# Designing a minibinder against an elongation factor EFG domain-containing protein

A surface that mixes exposed hydrophobic side chains with charges of both signs poses a double problem: a binder has to cover the nonpolar part without cutting charged groups off from water and leaving them unpaired. The target here, an elongation factor EFG domain-containing protein from Pseudomonadota, offers such a site. Its strands display tryptophan and valine alongside arginines and acidic residues, with more charges on nearby loops and a helix.

Target sequence: MNAHDMYPLEQLVTRPKYGTQRVFAKKAVDLLPEYEDIGFELTRNGLLMRGMTESDLAKPREFLMGVFGLDVRFSAPHIRLAYADGWQEPIMGFRIATEPSYVEPIRKGLAIIRGASISDIEKRVPTSVIRGEAPLIDLIGISRTLRQLSNESTQAVLWLSHYQPLWSYSTETMACYQGE

Starting minibinder, 65 residues: SLREAAERAQRILRELGQPDVEIEARSPAELIGEIRLAIREAEDSGASPEALRRLRRVLREVRRE

Structure prediction before any mutation:
Amino acid sequence: MNAHDMYPLEQLVTRPKYGTQRVFAKKAVDLLPEYEDIGFELTRNGLLMRGMTESDLAKPREFLMGVFGLDVRFSAPHIRLAYADGWQEPIMGFRIATEPSYVEPIRKGLAIIRGASISDIEKRVPTSVIRGEAPLIDLIGISRTLRQLSNESTQAVLWLSHYQPLWSYSTETMACYQGE
Amino acid sequence: SLREAAERAQRILRELGQPDVEIEARSPAELIGEIRLAIREAEDSGASPEALRRLRRVLREVRRE
């Protein structure tokens, strides 16, 4: 497998109205600038983009919207599972830097997330730091959530920490990972 | 090493006028994330191509380990 197979997040790009999707994918990848930590794969169904986080994928997405306008479509982000004696989900580490007044609202927001754990809260002025881990599935949309809780002053760094056996969740949870 | 790479990145950020940014990482994966954020912020602030190239070199060195 190639190097971008280590990225836990993927998103399919298509251009439904025009031509075959493989031809579109070739044109798109030829126009894209180089991005750090983003993998591209040509497929007959379109262009697959793979990355570590949603924010990483936002840049090529914005570029392609600029080039192709309303002609392009982006799938919902798909979380890639690993198989090693059963299905395993990616667990992300996070480091959230925020103003001290937002630590408690953010801590409470994170406490609602199933599977999330906070390992450290470093209270400092002017910037406090919250560290922890959570399943990637529970961190989809986290940038918007953090902005709502603390506006634009908060920065989050996410990274792949490890893979963990899937929780005994319903069939609905498995559908989110694998699609039908 | 991890500590040496973090110190190099920190030094470059101080030269860019960002002395309050502290790079503290407990793992190579966390360090990679912090350096990537620093590069993004430096780009948004108009940092020179040479400074960005130096930060990217540190990032590549951490990734090689």

Every structure and binding outcome described here is computed, and none has been measured. Each round mutates the parent, meaning the best design so far, and is judged against it. All mutations are in the binder, which meets the target mainly through its second helix and the loop before it.

## 1. Glu34 to Gln

Changing Glu34 to Gln gives a better predicted binder, which becomes the parent. In the second helix, the glutamate forms a salt bridge with target Arg95. Glutamine gives up that charge pairing but still rests against Arg95 and also reaches target Val157. Elsewhere, binder Asp44 gains a salt bridge with target Lys59. A neutral amide may be easier than a carboxylate to accommodate beside the nonpolar valine.

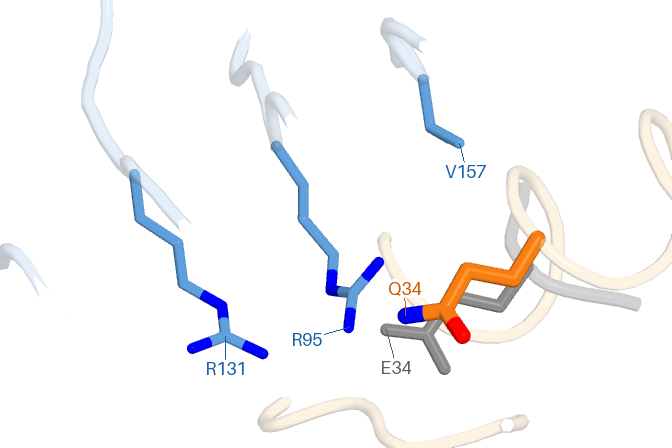
Glu34 to Gln, with the old side chain in gray, the new one in orange, and target Arg95, Arg131 and Val157 in blue. Only one of the repeated predictions is pictured each time, with dashes for its possible hydrogen bonds; the discussion ignores those that don't recur across predictions.

## 2. Arg63 to Ile

Arg63 to Ile is expected to hurt binding, and the parent stays. From the third helix, the arginine forms a salt bridge with target Asp37, whereas the short, nonpolar isoleucine finds no lasting partner. Binder Arg40 also loses its contact with target Lys59. A long, positive side chain seems useful near this acidic target loop.

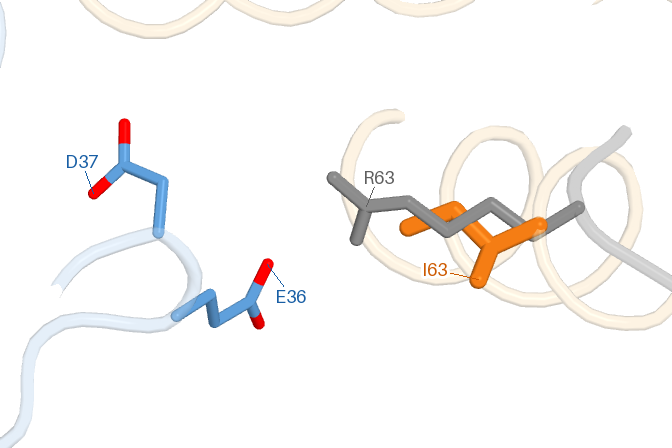
Arg63 to Ile, shown with target Glu36 and Asp37.

## 3. Arg56 to Phe

With Arg56 to Phe, predicted binding is reduced, so the mutation is dropped. Both side chains lie against target Glu36 from the third helix, but only arginine can pair with its charge. The salt bridge from binder Arg63 to target Asp37 disappears too. Aromatic contact apparently does not make up for the lost charge pairing.

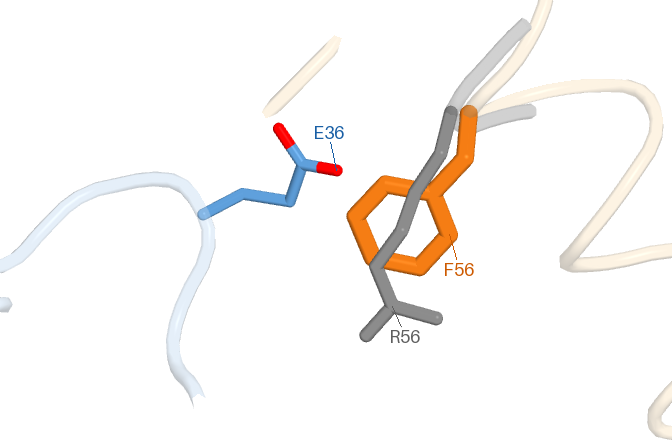
Arg56 to Phe beside target Glu36.

## 4. Ala29 to Ile

Ala29 to Ile comes out far behind in the prediction and is not kept. The alanine, early in the second helix, sits against target Trp159, and so does isoleucine. The losses are elsewhere: binder Gln34 leaves target Arg95, and the salt bridges from binder Asp44 to target Lys59 and binder Arg63 to target Asp37 break. This spread suggests that a bulky, branched side chain keeps the helix from seating as before.

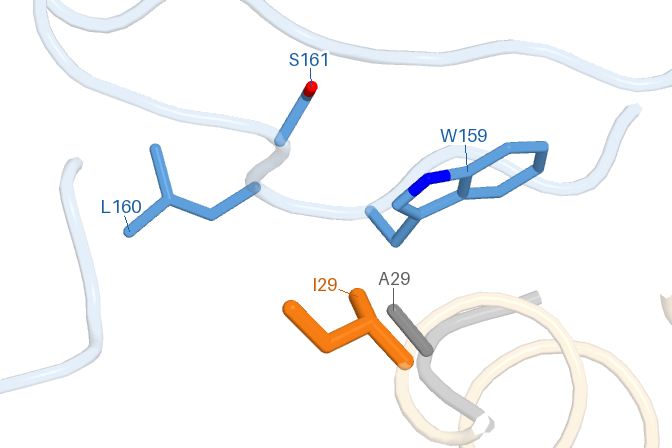
Ala29 to Ile, with target Trp159, Leu160 and Ser161.

## 5. Arg36 to Phe

Mutating Arg36 to Phe makes a poorer predicted binder, and the parent is retained. This second-helix arginine forms salt bridges with target Asp37 and Asp56. Phenylalanine instead lays an uncharged ring against target Glu36 and Asp37, probably a poor match for so acidic a patch. Binder Arg63 trades its bridge to Asp37 for hydrogen bonds to target Tyr7 and the backbone of target Glu36, while binder Gln34 loses contact with target Arg95.

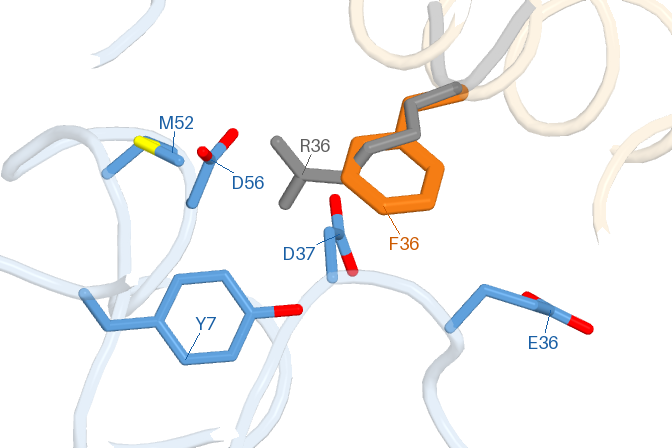
Arg36 to Phe among target Tyr7, Glu36, Asp37, Met52 and Asp56.

## 6. Glu30 to Arg

Glu30 to Arg sharply reduces predicted binding and is discarded. In the parent, this second-helix glutamate bridges to target Arg95 and Arg131 while lying against Arg131 and Trp159. The variant cannot be placed reliably on the target, so its contacts are unknown. Repulsion is a plausible contributor, since the mutation puts a positive charge where those arginines had a negative partner.

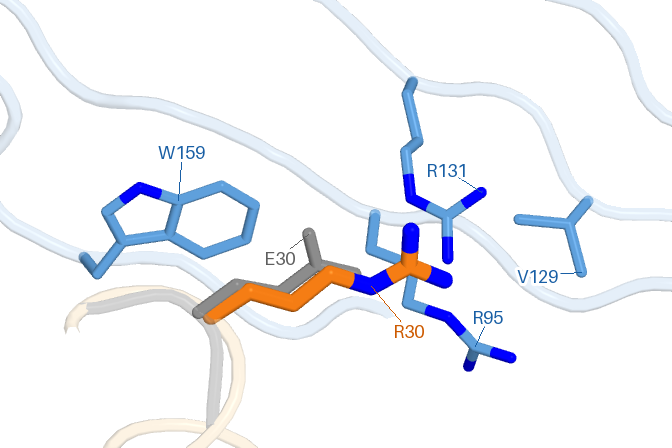
Glu30 to Arg laid onto the parent's pose, with target Arg95, Val129, Arg131 and Trp159.

## 7. Glu41 to Arg

Glu41 to Arg leaves predicted binding about the same, and the parent stands. Either side chain hydrogen-bonds to target Gln155 from the second helix, and arginine also packs against it. Meanwhile, binder Gln34 loses contact with target Arg95, and binder Arg56 loses its salt bridge with target Glu36. The target's neutral glutamine can both donate and accept hydrogen bonds, which may explain why either charge is tolerated.

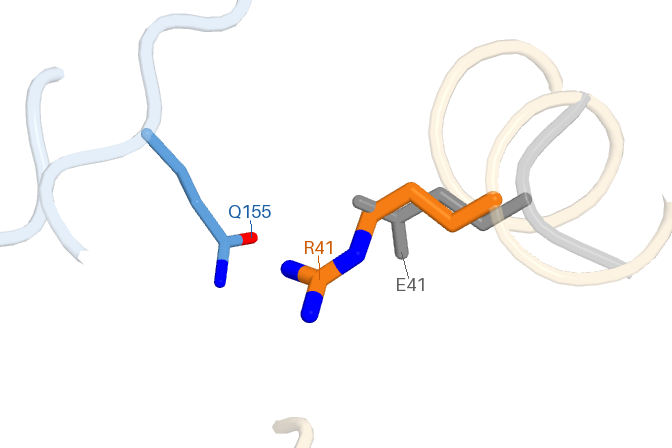
Glu41 to Arg next to target Gln155.

## 8. Glu30 to Tyr

Glu30 to Tyr yields a far poorer predicted binder and is set aside. No dependable arrangement of the complex emerges. Tyrosine could in principle stack against target Trp159 or Arg131, but it cannot reproduce the glutamate's salt bridges with target Arg95 and Arg131. Because tyrosine is neutral, charge repulsion alone cannot account for the sensitivity of this position.

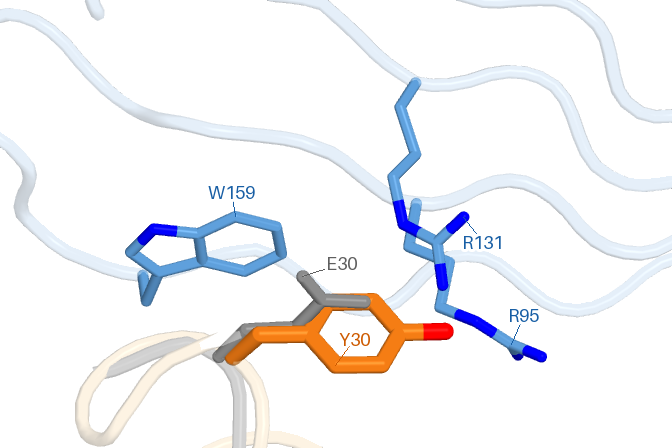
Glu30 to Tyr superimposed on the parent's pose, with target Arg95, Arg131 and Trp159.

## 9. Glu30 to Ser

Glu30 to Ser also falls far behind in the prediction, so the glutamate stays. Again the binder's placement is too uncertain to describe. Serine is small and polar, making crowding an unlikely cause. Arginine, tyrosine and serine all lack the carboxylate that pairs with target Arg95 and Arg131, and its loss is the simplest shared explanation.

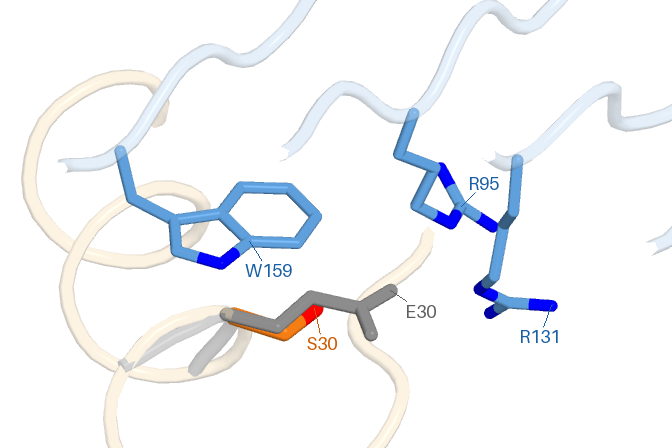
Glu30 to Ser laid onto the parent's pose, with target Arg95, Arg131 and Trp159.

## 10. Leu16 to Ala, Glu24 to Asp and Gly33 to Ala

Together, Leu16 to Ala, Glu24 to Asp and Gly33 to Ala improve predicted binding, and all three pass into the new parent. Position 16, in the first helix, has no stable target contact before or after.

In the binder's loop, Glu24 has a salt bridge with target Arg124 and a backbone hydrogen bond to target Arg131. The shorter Asp24 instead makes both kinds of interaction with target Arg95 and Arg131, though it remains near the like charge of target Glu122. In the second helix, Gly33 only grazes target Val157, while Ala33 rests on target Trp159. Binder Glu22 gains a salt bridge with target Arg95, as binder Gln34 stops packing against that arginine.

The rearranged charge pairs, the methyl group on tryptophan and alanine's greater helix preference over glycine could each contribute, but this round cannot separate the mutations.

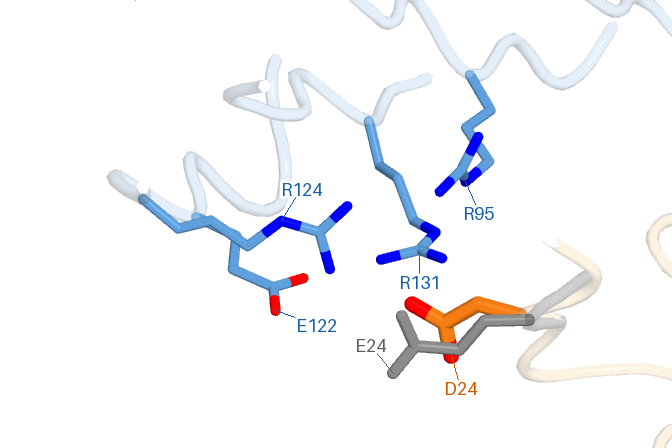
Glu24 to Asp, with target Arg95, Glu122, Arg124 and Arg131.

## 11. Leu37 to Tyr

Leu37 to Tyr comes out ahead in the prediction and is carried forward. In the parent, this second-helix leucine only brushes target Gln155 and Val157, whereas tyrosine packs against both. Its longer, flat side chain with a polar tip probably suits a strand surface that is partly polar and partly hydrophobic. The gain comes even though binder Glu41 loses its hydrogen bond to Gln155.

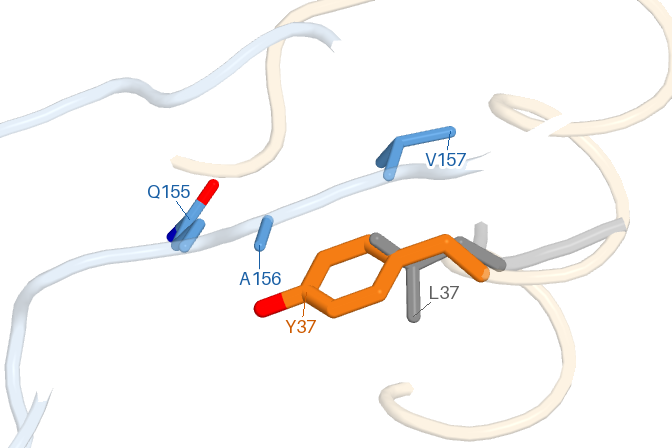
Leu37 to Tyr, shown with target Gln155, Ala156 and Val157.

## 12. Arg36 to Gln

Predicted binding is essentially unchanged by Arg36 to Gln, and the parent keeps its arginine. Glutamine gives up the salt bridges with target Asp37 and Asp56 and only skims target Glu36 and Asp37. Bridges from binder Arg26 to target Glu122 and binder Glu30 to target Arg95 also go. However, binder Arg40 now pairs with target Asp37, and binder Arg56 with target Glu36.

These arginines may compensate, so a charge at position 36 is not indispensable. The phenylalanine of round 5 may have suffered from its nonpolar bulk, although it was tested in a different parent.

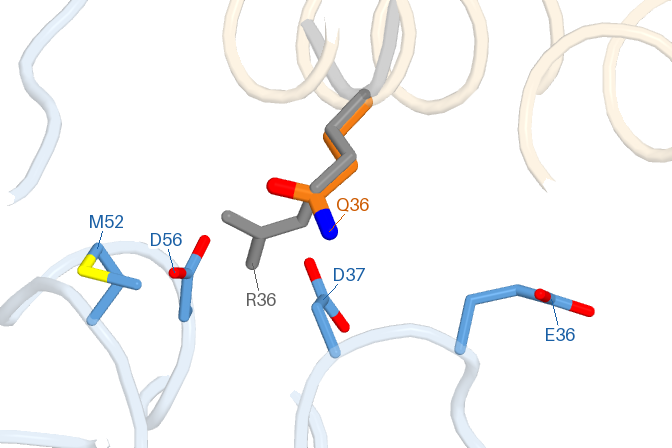
Arg36 to Gln, with target Glu36, Asp37, Met52 and Asp56.

## 13. Leu52 to Ile

Leu52 to Ile is expected neither to help nor to hurt appreciably, and is not adopted. Neither isomer holds a contact with the target from this third-helix position. Binder Arg63 gains a salt bridge with target Glu36 while binder Arg26 loses its bridge with target Glu122, changes that may offset each other.

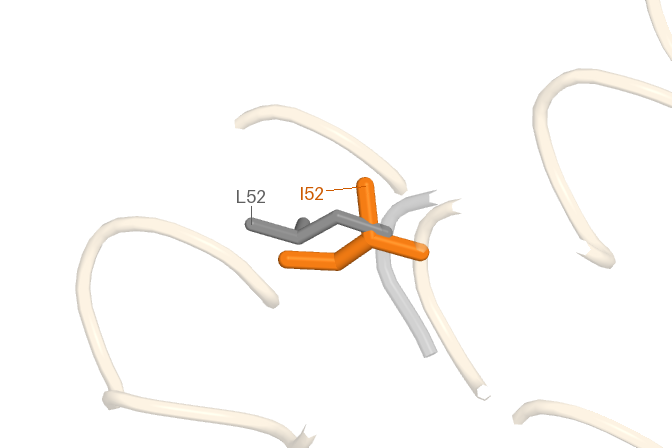
Leu52 to Ile, with no target residue close enough to draw.

## 14. Ser48 to Asp

Ser48 to Asp comes out roughly level in the prediction, leaving the parent in place. The position lies in the loop between the second and third helices, and neither residue engages the target. As in the previous round, binder Arg63 pairs with target Glu36, and binder Arg26 loses its pairing with target Glu122. The added charge is probably too remote to matter.

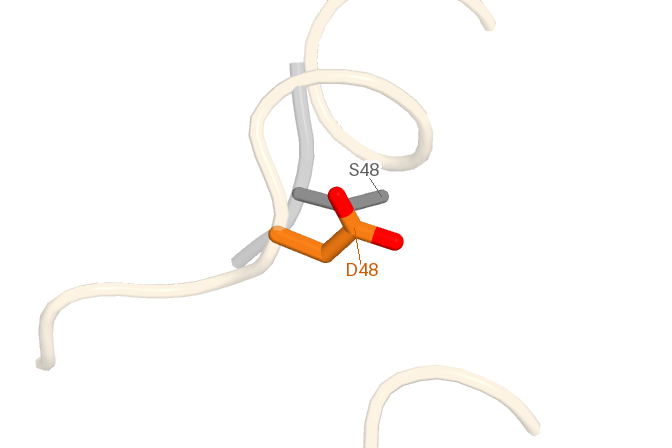
Ser48 to Asp, with no target residue near enough to show.

## 15. Val21 to Ile, Ala51 to Leu and Leu52 to Ile

Combining Val21 to Ile, Ala51 to Leu and Leu52 to Ile gives a comparable predicted binder, and none of them is kept. In the loop, Ile21 just reaches target Gln155, where valine has no lasting contact. Positions 51 and 52 in the third helix stay out of the interface, and binder Arg63 again gains a salt bridge with target Glu36. The extra hydrophobic bulk seems to cover little more of the target.

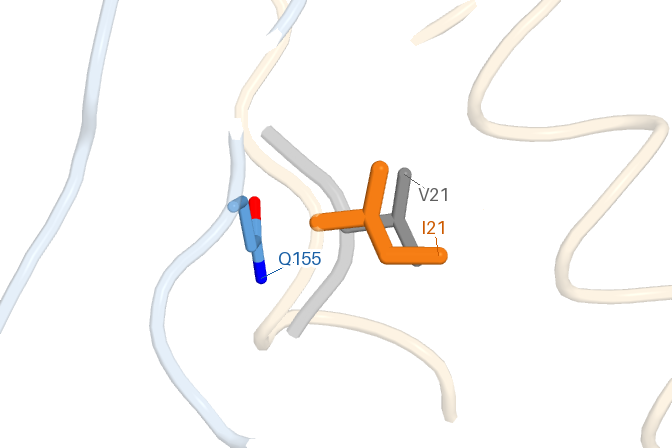
Val21 to Ile near target Gln155.

## 16. Gln34 to Glu

Gln34 to Glu, which undoes the first mutation, reduces predicted binding, so glutamine stays. In this parent, Gln34 touches target Arg95 and Val157 only lightly, while glutamate restores a salt bridge with Arg95. The contacts alone do not explain the loss. One possibility is that binder Glu22, Asp24 and Glu30 already serve that arginine, so another carboxylate costs more in repulsion and lost hydration than it returns.

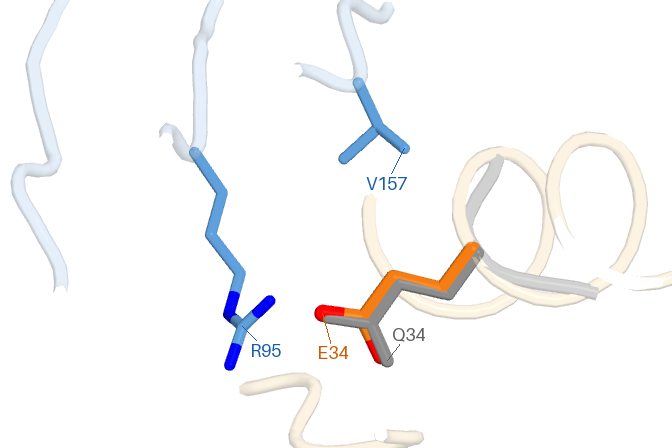
Gln34 to Glu, with target Arg95 and Val157.

## The final design

The best design overall is the one from round 11, a far better predicted binder than the start, with a confidently modelled interface. It carries Leu16 to Ala, Glu24 to Asp, Gly33 to Ala, Glu34 to Gln and Leu37 to Tyr.

Final sequence: SLREAAERAQRILREAGQPDVEIDARSPAELIAQIRYAIREAEDSGASPEALRRLRRVLREVRRE

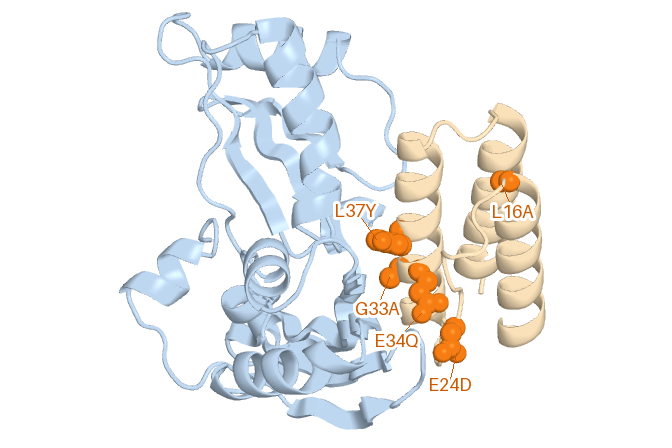
The whole final complex, with the target in pale blue, the binder in pale orange and the side chains that differ from the start as orange spheres.

## What this target wants from a binder

Above all, the predictions favor glutamate at binder position 30, paired with target Arg95 and Arg131, next to a small alanine at position 29 on target Trp159. The best design extends this core with Glu22 and Asp24 facing the target's arginines and Ala33 on the same tryptophan, although none of these was tested alone. Further along the helix, neutral glutamine is preferred to glutamate at position 34, and tyrosine to leucine at position 37, over target Gln155 and Val157.

Near target Glu36, Asp37 and Asp56, the predictions favor binder arginines over hydrophobic replacements at positions 36, 56 and 63, though position 36 also accepts glutamine. Binder position 41 tolerates either charge, and the mutations tried at 21, 48, 51 and 52 make little difference. The changes to avoid, as modelled, are removing the carboxylate at 30, adding branched bulk at 29, returning an acid to 34, and presenting nonpolar side chains to the target's acidic patch.